The target is a two-component sensor kinase/response regulator from Enterobacteriaceae, possibly a single domain of it.

Target sequence: MTPEVNEIVVNPNATLDWQLALRQAAGKTDLARDMLQMLLDFLPEVRNKVEEQLVGENPEGLVDLIHKLHGSCGYSGVPRMKNLCQLIEQQLRSGTKEEDLEPELLELLDEMDNVAREASKILGNGRLVE

Starting nanobody, numbered sequentially rather than by an antibody scheme: QVQLQESGGGLVQPGGSLRLSCAASGSISSVSLYGWYRQAPGKQRELVAAILKGDAPMYADSVKGRFTISRDNAKNTVYLQMNSLKPEDTAVYYCTALVIAANAEYWGQGTQVTVSS

Backbone model:
Amino acid sequence: MTPEVNEIVVNPNATLDWQLALRQAAGKTDLARDMLQMLLDFLPEVRNKVEEQLVGENPEGLVDLIHKLHGSCGYSGVPRMKNLCQLIEQQLRSGTKEEDLEPELLELLDEMDNVAREASKILGNGRLVE
Amino acid sequence: QVQLQESGGGLVQPGGSLRLSCAASGSISSVSLYGWYRQAPGKQRELVAAILKGDAPMYADSVKGRFTISRDNAKNTVYLQMNSLKPEDTAVYYCTALVIAANAEYWGQGTQVTVSS
């Protein structure tokens, strides 16, 4: 069975793979930038929910939010964060409890910072801090 | 190959709501994502929302919390629910479809949204 276009072999450790992002935007640079910016704009919501989980508040909807982030990662050229989201979502849907995934959730928070840092090189410095 | 027809625009007071619809037809099984752009007079168009494979939504920061993109696959229709509308939301709104395999982006003709006190 051959891979689908969206399952191109990539470096799974790359924080940001801009060539992949361009391919997933059909070569349209402005769209690729918009998709990356929209991903970045979504990260604070996910961060807040993950942080609530890490302090024991057990928020509603964490798995749904991780699912949405996973989908967004598939079109934004962020293979490491995409793989983290996939792992976390798979574990949660298989019955693993959120408190048993704290190492993975912490790694996701760190990767969110890495993505923001790398994306500033593509999107320009001022837009990412505002 | 993909045809898009928007509807639901109009005049609304600040704080009001509108729901835009985008009926998709043609080779829609090949669509990778749908988007809503808007363009106000004298401004560049901007992507305000997109809905991806698996129905994952993305939003521009300026509309997050107020706008909701959704899709009804049985009707081949994409929606943009716009709540808490502000005068700065006044624009022509365009539905788009991206087909990655064809390196193509399809556009509807647009629907006017006017938010006026």

Nothing here was measured: every structure and every effect on binding is a computed prediction.

## Candidate 1: positions 59 and 98

The nanobody receives tryptophan in place of Tyr59 in CDR2 and phenylalanine in place of Leu98 in CDR3. Tyr59 only grazes the target's Met38 and Asp41, while Leu98 nestles against its Ala25, Ala26, Lys28 and Leu31.

The candidate is predicted to bind much more weakly. It has no reliable pose, so its contacts cannot be read. Either larger ring might crowd the interface.

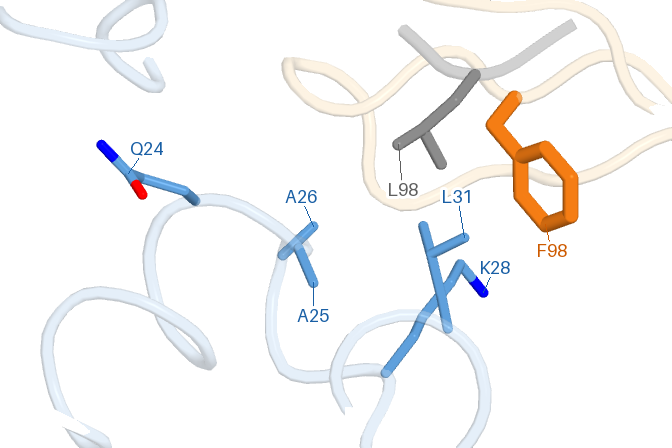
Phenylalanine (orange) in place of Leu98 (gray), with target residues in blue, including Ala25, Ala26, Lys28 and Leu31. The close-ups each come from a single predicted structure, whose polar contacts are dashed; a bond that most other predictions lack is treated as absent in the text.

## Candidate 2: positions 54 and 98

Serine goes in place of Gly54, a CDR2 residue that brushes the target's His67, and arginine in place of Leu98.

A far weaker binder is expected, again without a dependable pose. Leucine's contacts here are largely nonpolar, and arginine would bring a positive charge near the target's Lys28. That makes it the likelier culprit, though serine is not cleared.

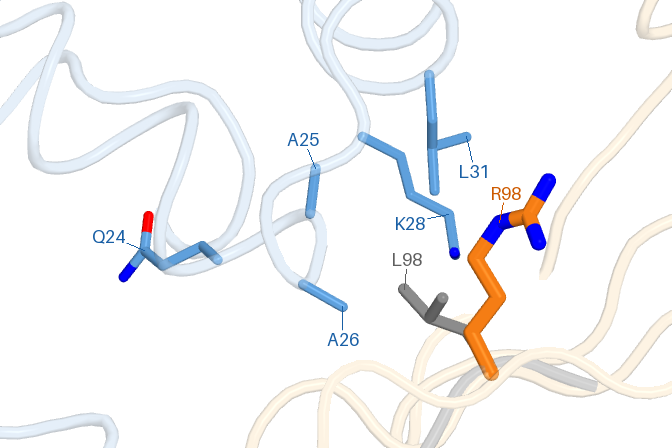
Arginine in place of Leu98, overlaid on the earlier pose beside target Ala25, Ala26, Lys28 and Leu31.

## Candidate 3: positions 59 and 104

Tryptophan in place of Tyr59 returns, now with phenylalanine in place of Ala104, a CDR3 residue in faint contact with the target's Ala26.

This pair is also predicted to bind much more weakly, and no convincing pose emerges. Both candidates containing Trp59 lose their pose, which casts suspicion on it, but each carries another bulky mutation.

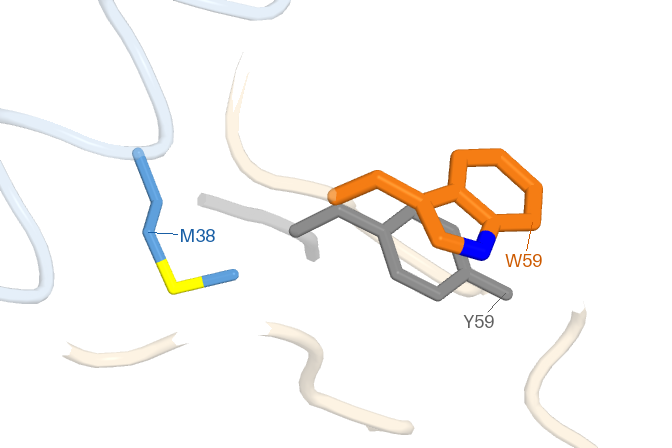
Tryptophan in place of Tyr59, beside target Met38.

## Candidate 4: positions 54 and 105

Next come aspartate in place of Gly54, near the target's His67, and glutamine in place of Glu105, a CDR3 residue resting on the target's Lys28.

The result is expected to be a much stronger binder and becomes the best design so far, carrying both mutations forward. Asp54 has no consistent contact, and Gln105 still rests on Lys28. The visible gain lies in the nanobody's framework, where Tyr37 now packs against and hydrogen-bonds to the target's Asp34. The mutations may let the nanobody seat differently.

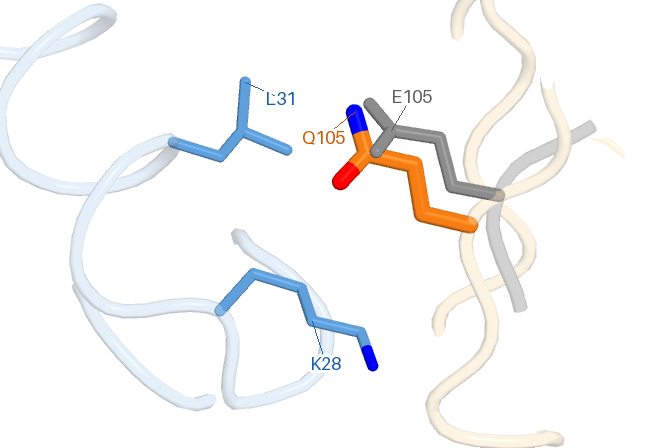
Glutamine in place of Glu105, beside target Lys28 and Leu31.

## Candidate 5: positions 52 and 100

This candidate has methionine in place of Leu52, which lies against the target's Gly71 and Tyr75, and tyrosine in place of Ile100, which meets its Gln24 and Tyr75.

It is predicted to bind more weakly than the best design so far. Met52 keeps leucine's partners, but Tyr100 trades Tyr75 for the target's Arg23. The nanobody's Leu33 also leaves Tyr75 as its Ser32 moves in. Disturbed packing around that ring may explain the loss.

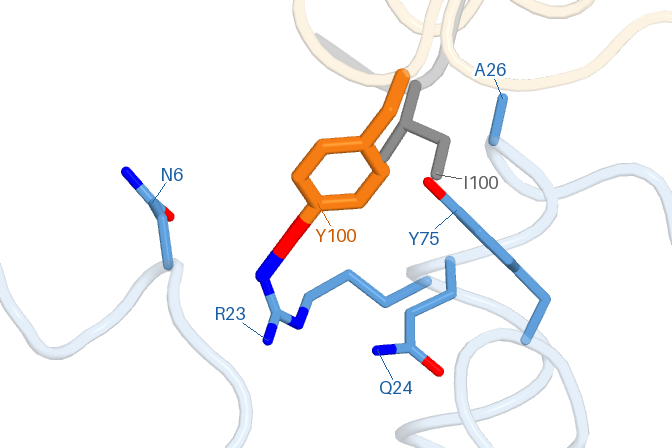
Tyrosine in place of Ile100, near target Arg23, Gln24 and Tyr75.

## Candidate 6: positions 100 and 105

Leucine goes in place of Ile100, next to the target's Gln24 and Tyr75, and glutamate returns in place of Gln105, next to its Lys28.

The prediction is a much weaker binder. Leu100 touches Gln24 and Ala26, and Glu105 stays on Lys28. However, the nanobody's Tyr37 loses the target's Asp34, and its Leu33 loses Met35. The Tyr37 hydrogen bond arrived with Gln105 and leaves with it, suggesting that glutamate is unfavorable here despite the neighboring lysine.

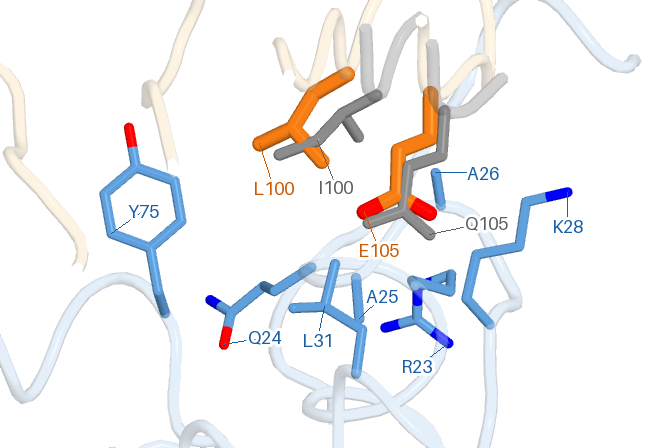
Leucine in place of Ile100 and glutamate in place of Gln105, near target Gln24, Ala26, Lys28 and Tyr75.

## Candidate 7: positions 32 and 100

Leucine in place of Ile100 now comes with asparagine in place of Ser32, a CDR1 residue whose backbone hydrogen-bonds to the target's Tyr75.

Predicted to bind more tightly, this candidate becomes the best design so far, and both mutations stay. Asn32 keeps the hydrogen bond and adds packing on Tyr75, while Leu100 again meets Gln24 and Ala26. The nanobody's Leu98 also reaches Tyr75, and its Pro57 gains a backbone hydrogen bond to the target's Lys68. Fuller coverage of Tyr75 probably helps. Since Leu100 is tolerated here, Glu105 looks more responsible for candidate 6.

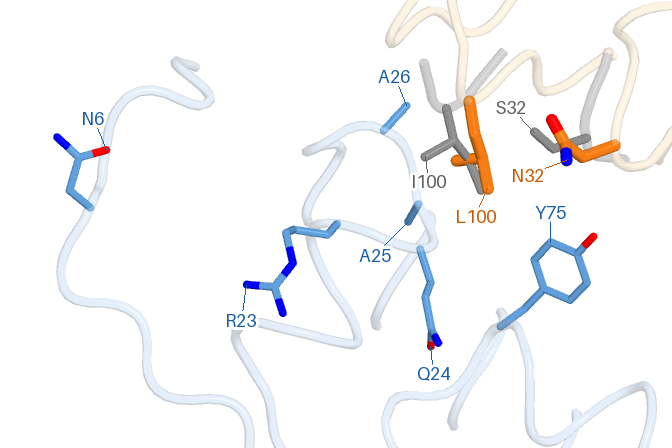
Leucine in place of Ile100 and asparagine in place of Ser32, near target Gln24, Ala26 and Tyr75.

## Candidate 8: positions 53 and 56

CDR2 receives proline in place of Lys53 and isoleucine in place of Ala56. Neither old residue touches the target consistently.

The pair is expected to make a stronger binder, and both mutations join the best design so far. Pro53 packs against the target's Tyr75 and Ile56 against its His67 and Lys68. The nanobody's Leu52 gains Ser72, although Pro57 loses its hydrogen bond. Two idle positions now supply nonpolar surface, the likely source of the gain, and proline may also stiffen the loop.

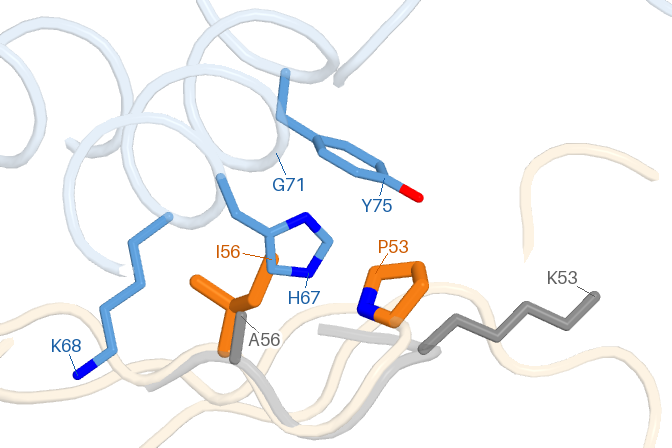
Isoleucine in place of Ala56 and proline in place of Lys53, near target His67, Lys68 and Tyr75.

## Candidate 9: positions 33 and 56

Isoleucine goes in place of Leu33, which contacts the target's Met35 and Tyr75, and threonine in place of Ile56, which contacts its His67 and Lys68.

This version is predicted to bind more weakly. Ile33 keeps only Tyr75, and Thr56 only Lys68. The nanobody's Asp54 loses a hydrogen bond to His67 present in the best design so far, Leu52 leaves Ser72, and Met58 shifts from the target's Phe42 to Met35. Both replacements seem to lack the reach of the originals.

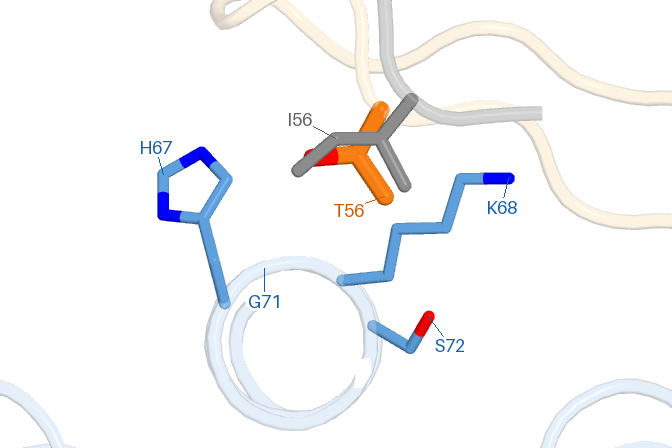
Threonine in place of Ile56, near target His67 and Lys68.

## Candidate 10: positions 33 and 98

Here the nanobody has glycine in place of Leu33, the partner of the target's Met35 and Tyr75, and serine in place of Leu98, which now touches its Ala25, Ala26, Leu31 and Tyr75.

A much weaker binder is predicted, with no trustworthy pose. Removing both leucines probably hollows out the hydrophobic center of the interface.

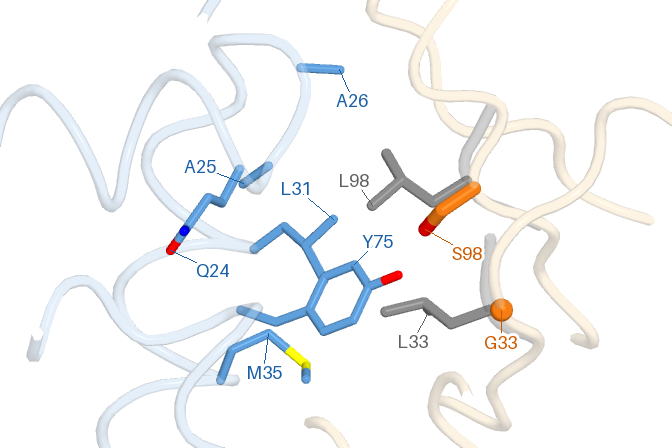
Serine in place of Leu98 and glycine in place of Leu33, overlaid on the earlier pose near target Leu31, Met35 and Tyr75.

## Candidate 11: positions 28 and 103

Threonine goes in place of the nanobody's Ile28, which has no regular target contact, and lysine in place of Asn103, which leans on the target's Ala26.

Predicted binding is essentially unchanged, and neither mutation is kept. Thr28 stays clear of the target, Lys103 skims Ala26 and Lys28, and the nanobody's Leu100 picks up Ala25. Both positions appear peripheral.

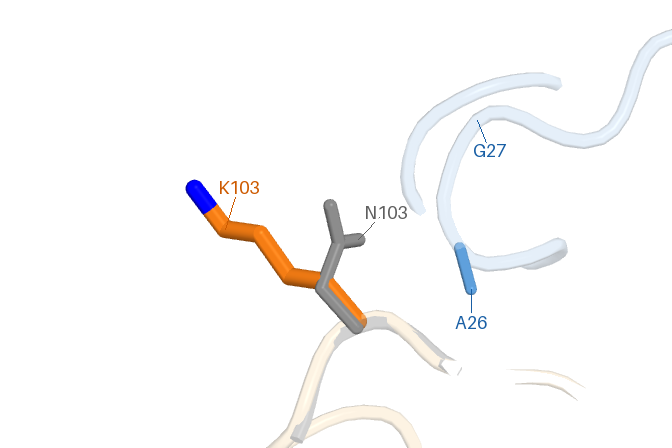
Lysine in place of Asn103, near target Ala26 and Gly27.

## Candidate 12: positions 54 and 103

The mutations are glutamate in place of Asp54, which hydrogen-bonds to the target's His67, and aspartate in place of Asn103, beside its Ala26.

The candidate is expected to bind about as tightly as the best design so far, which stands. Glu54 preserves the hydrogen bond, Asp103 just reaches Ala26, and Leu100 again adds Ala25. Either acid seems to serve at position 54, while position 103 tolerates either charge.

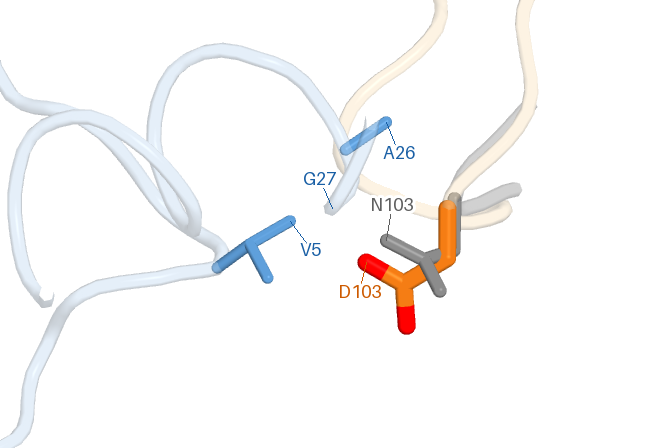
Aspartate in place of Asn103, near target Ala26 and Gly27.

## Candidate 13: positions 52 and 54

Glycine goes in place of Leu52, which packs against the target's Ser72 and Tyr75, and alanine in place of Asp54, the partner of its His67.

The nanobody is predicted to bind more weakly. Neither new residue holds a contact. Its Asn32 and Leu98 stop packing on Tyr75, though Asn32 regains a backbone hydrogen bond there, and Met58 again swaps Phe42 for Met35. Trimming these CDR2 side chains seems to loosen neighboring contacts too.

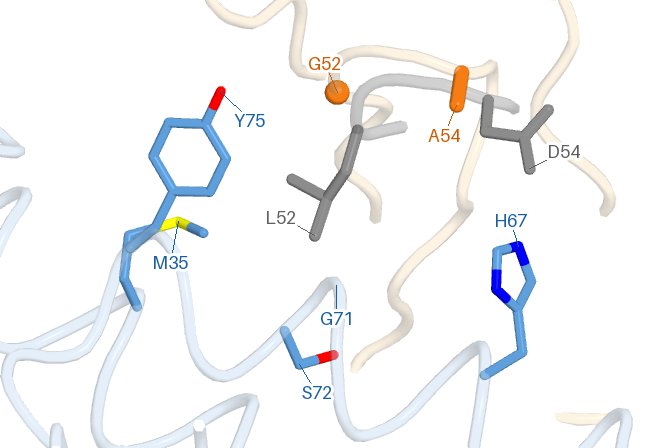
Glycine in place of Leu52 and alanine in place of Asp54, near target His67, Ser72 and Tyr75.

## Candidate 14: positions 32 and 53

This candidate puts glutamine in place of Asn32 and glycine in place of Pro53. Both old residues lie against the target's Tyr75.

It is expected to be a weaker binder. Gln32 packs on Tyr75 and hydrogen-bonds to it through the backbone, but Gly53 hardly reaches it. In CDR3, Leu98 loses Tyr75 and Asn103 loses Ala26, while Leu100 gains Ala25. Losing proline's packing and rigidity is a plausible cause, though glutamine may contribute.

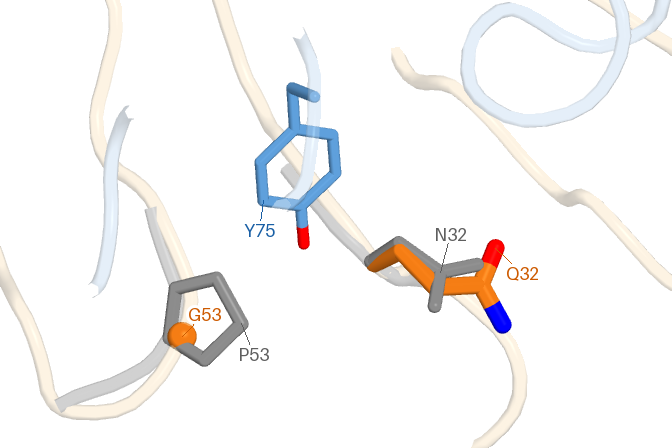
Glutamine in place of Asn32 and glycine in place of Pro53, beside target Tyr75.

## Candidate 15: positions 56 and 59

Tyrosine goes in place of Ile56, which covers the target's His67 and Lys68, and leucine in place of Tyr59, at the fringe of its Met38 and Asp41.

Weaker binding is predicted. Tyr56 packs against and hydrogen-bonds to His67 but gives up Lys68, and the nanobody's Asp54 loses its own bond to His67. Leu59 merely brushes Met38. The new hydrogen bond apparently displaces an existing one, leaving nothing to offset the lost packing.

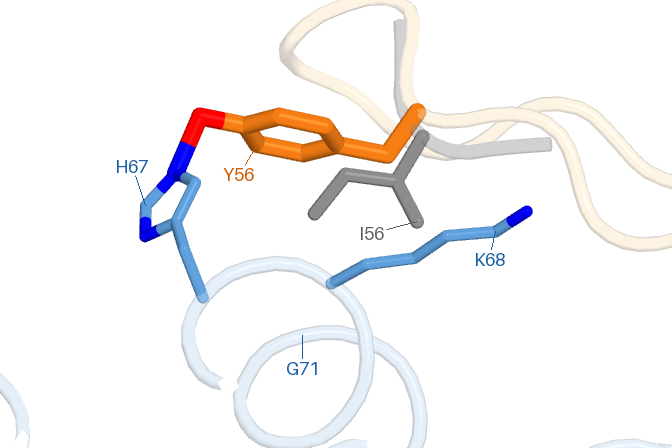
Tyrosine in place of Ile56, near target His67 and Lys68.

## Candidate 16: positions 104 and 105

CDR3 receives glutamate in place of Ala104, which grazes the target's Ala26, and leucine in place of Gln105, which rests on its Lys28.

No clear change in binding is predicted, so neither mutation is kept. Glu104 remains marginal, and Leu105 touches Lys28 and Leu31. Position 105 evidently need not be glutamine, and avoiding glutamate there may matter more.

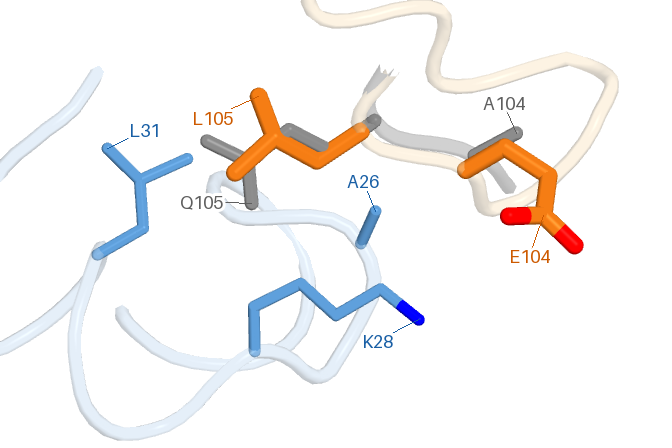
Leucine in place of Gln105 and glutamate in place of Ala104, near target Ala26, Lys28 and Leu31.

## What the predictions favor

The best design overall is candidate 8, which carries Asn32, Pro53, Asp54, Ile56, Leu100 and Gln105. It has a confidently modelled interface and is predicted to bind much more tightly than the starting nanobody.

Final sequence: QVQLQESGGGLVQPGGSLRLSCAASGSISSVNLYGWYRQAPGKQRELVAAILPDDIPMYADSVKGRFTISRDNAKNTVYLQMNSLKPEDTAVYYCTALVLAANAQYWGQGTQVTVSS

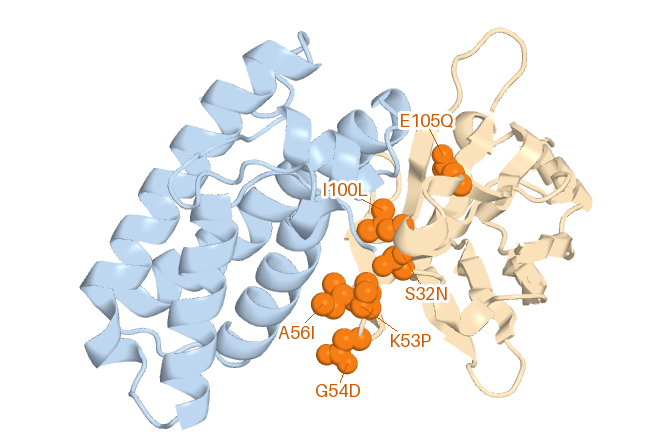
The final complex, with the target in pale blue, the nanobody in pale orange and side chains that differ from the start as orange spheres.

The predictions favor surrounding the target's Tyr75 with compact side chains: the nanobody's Asn32, Pro53 and leucines 33, 52 and 98. Leu98 and Leu100 also cover the target's stretch from Gln24 to Ala26. Near its His67 and Lys68, the favored combination is an acid at nanobody position 54 and isoleucine at 56. An uncharged residue at 105 suits the site by the target's Lys28.

The remaining contacts come from nanobody residues that were never mutated. Tyr37 hydrogen-bonds to the target's Asp34, Leu47 and Met58 pack on its Met38, and Asp61 and Lys64 hydrogen-bond to its Asp41, although Asp61 brings like charges close together.

Nanobody positions 28 and 103 appear forgiving. The predictions argue against replacing Leu98, shrinking residues 33, 52 or 53 to glycine, or using tryptophan at 59 or glutamate at 105. Because every mutation came paired with another, each of these preferences remains an inference.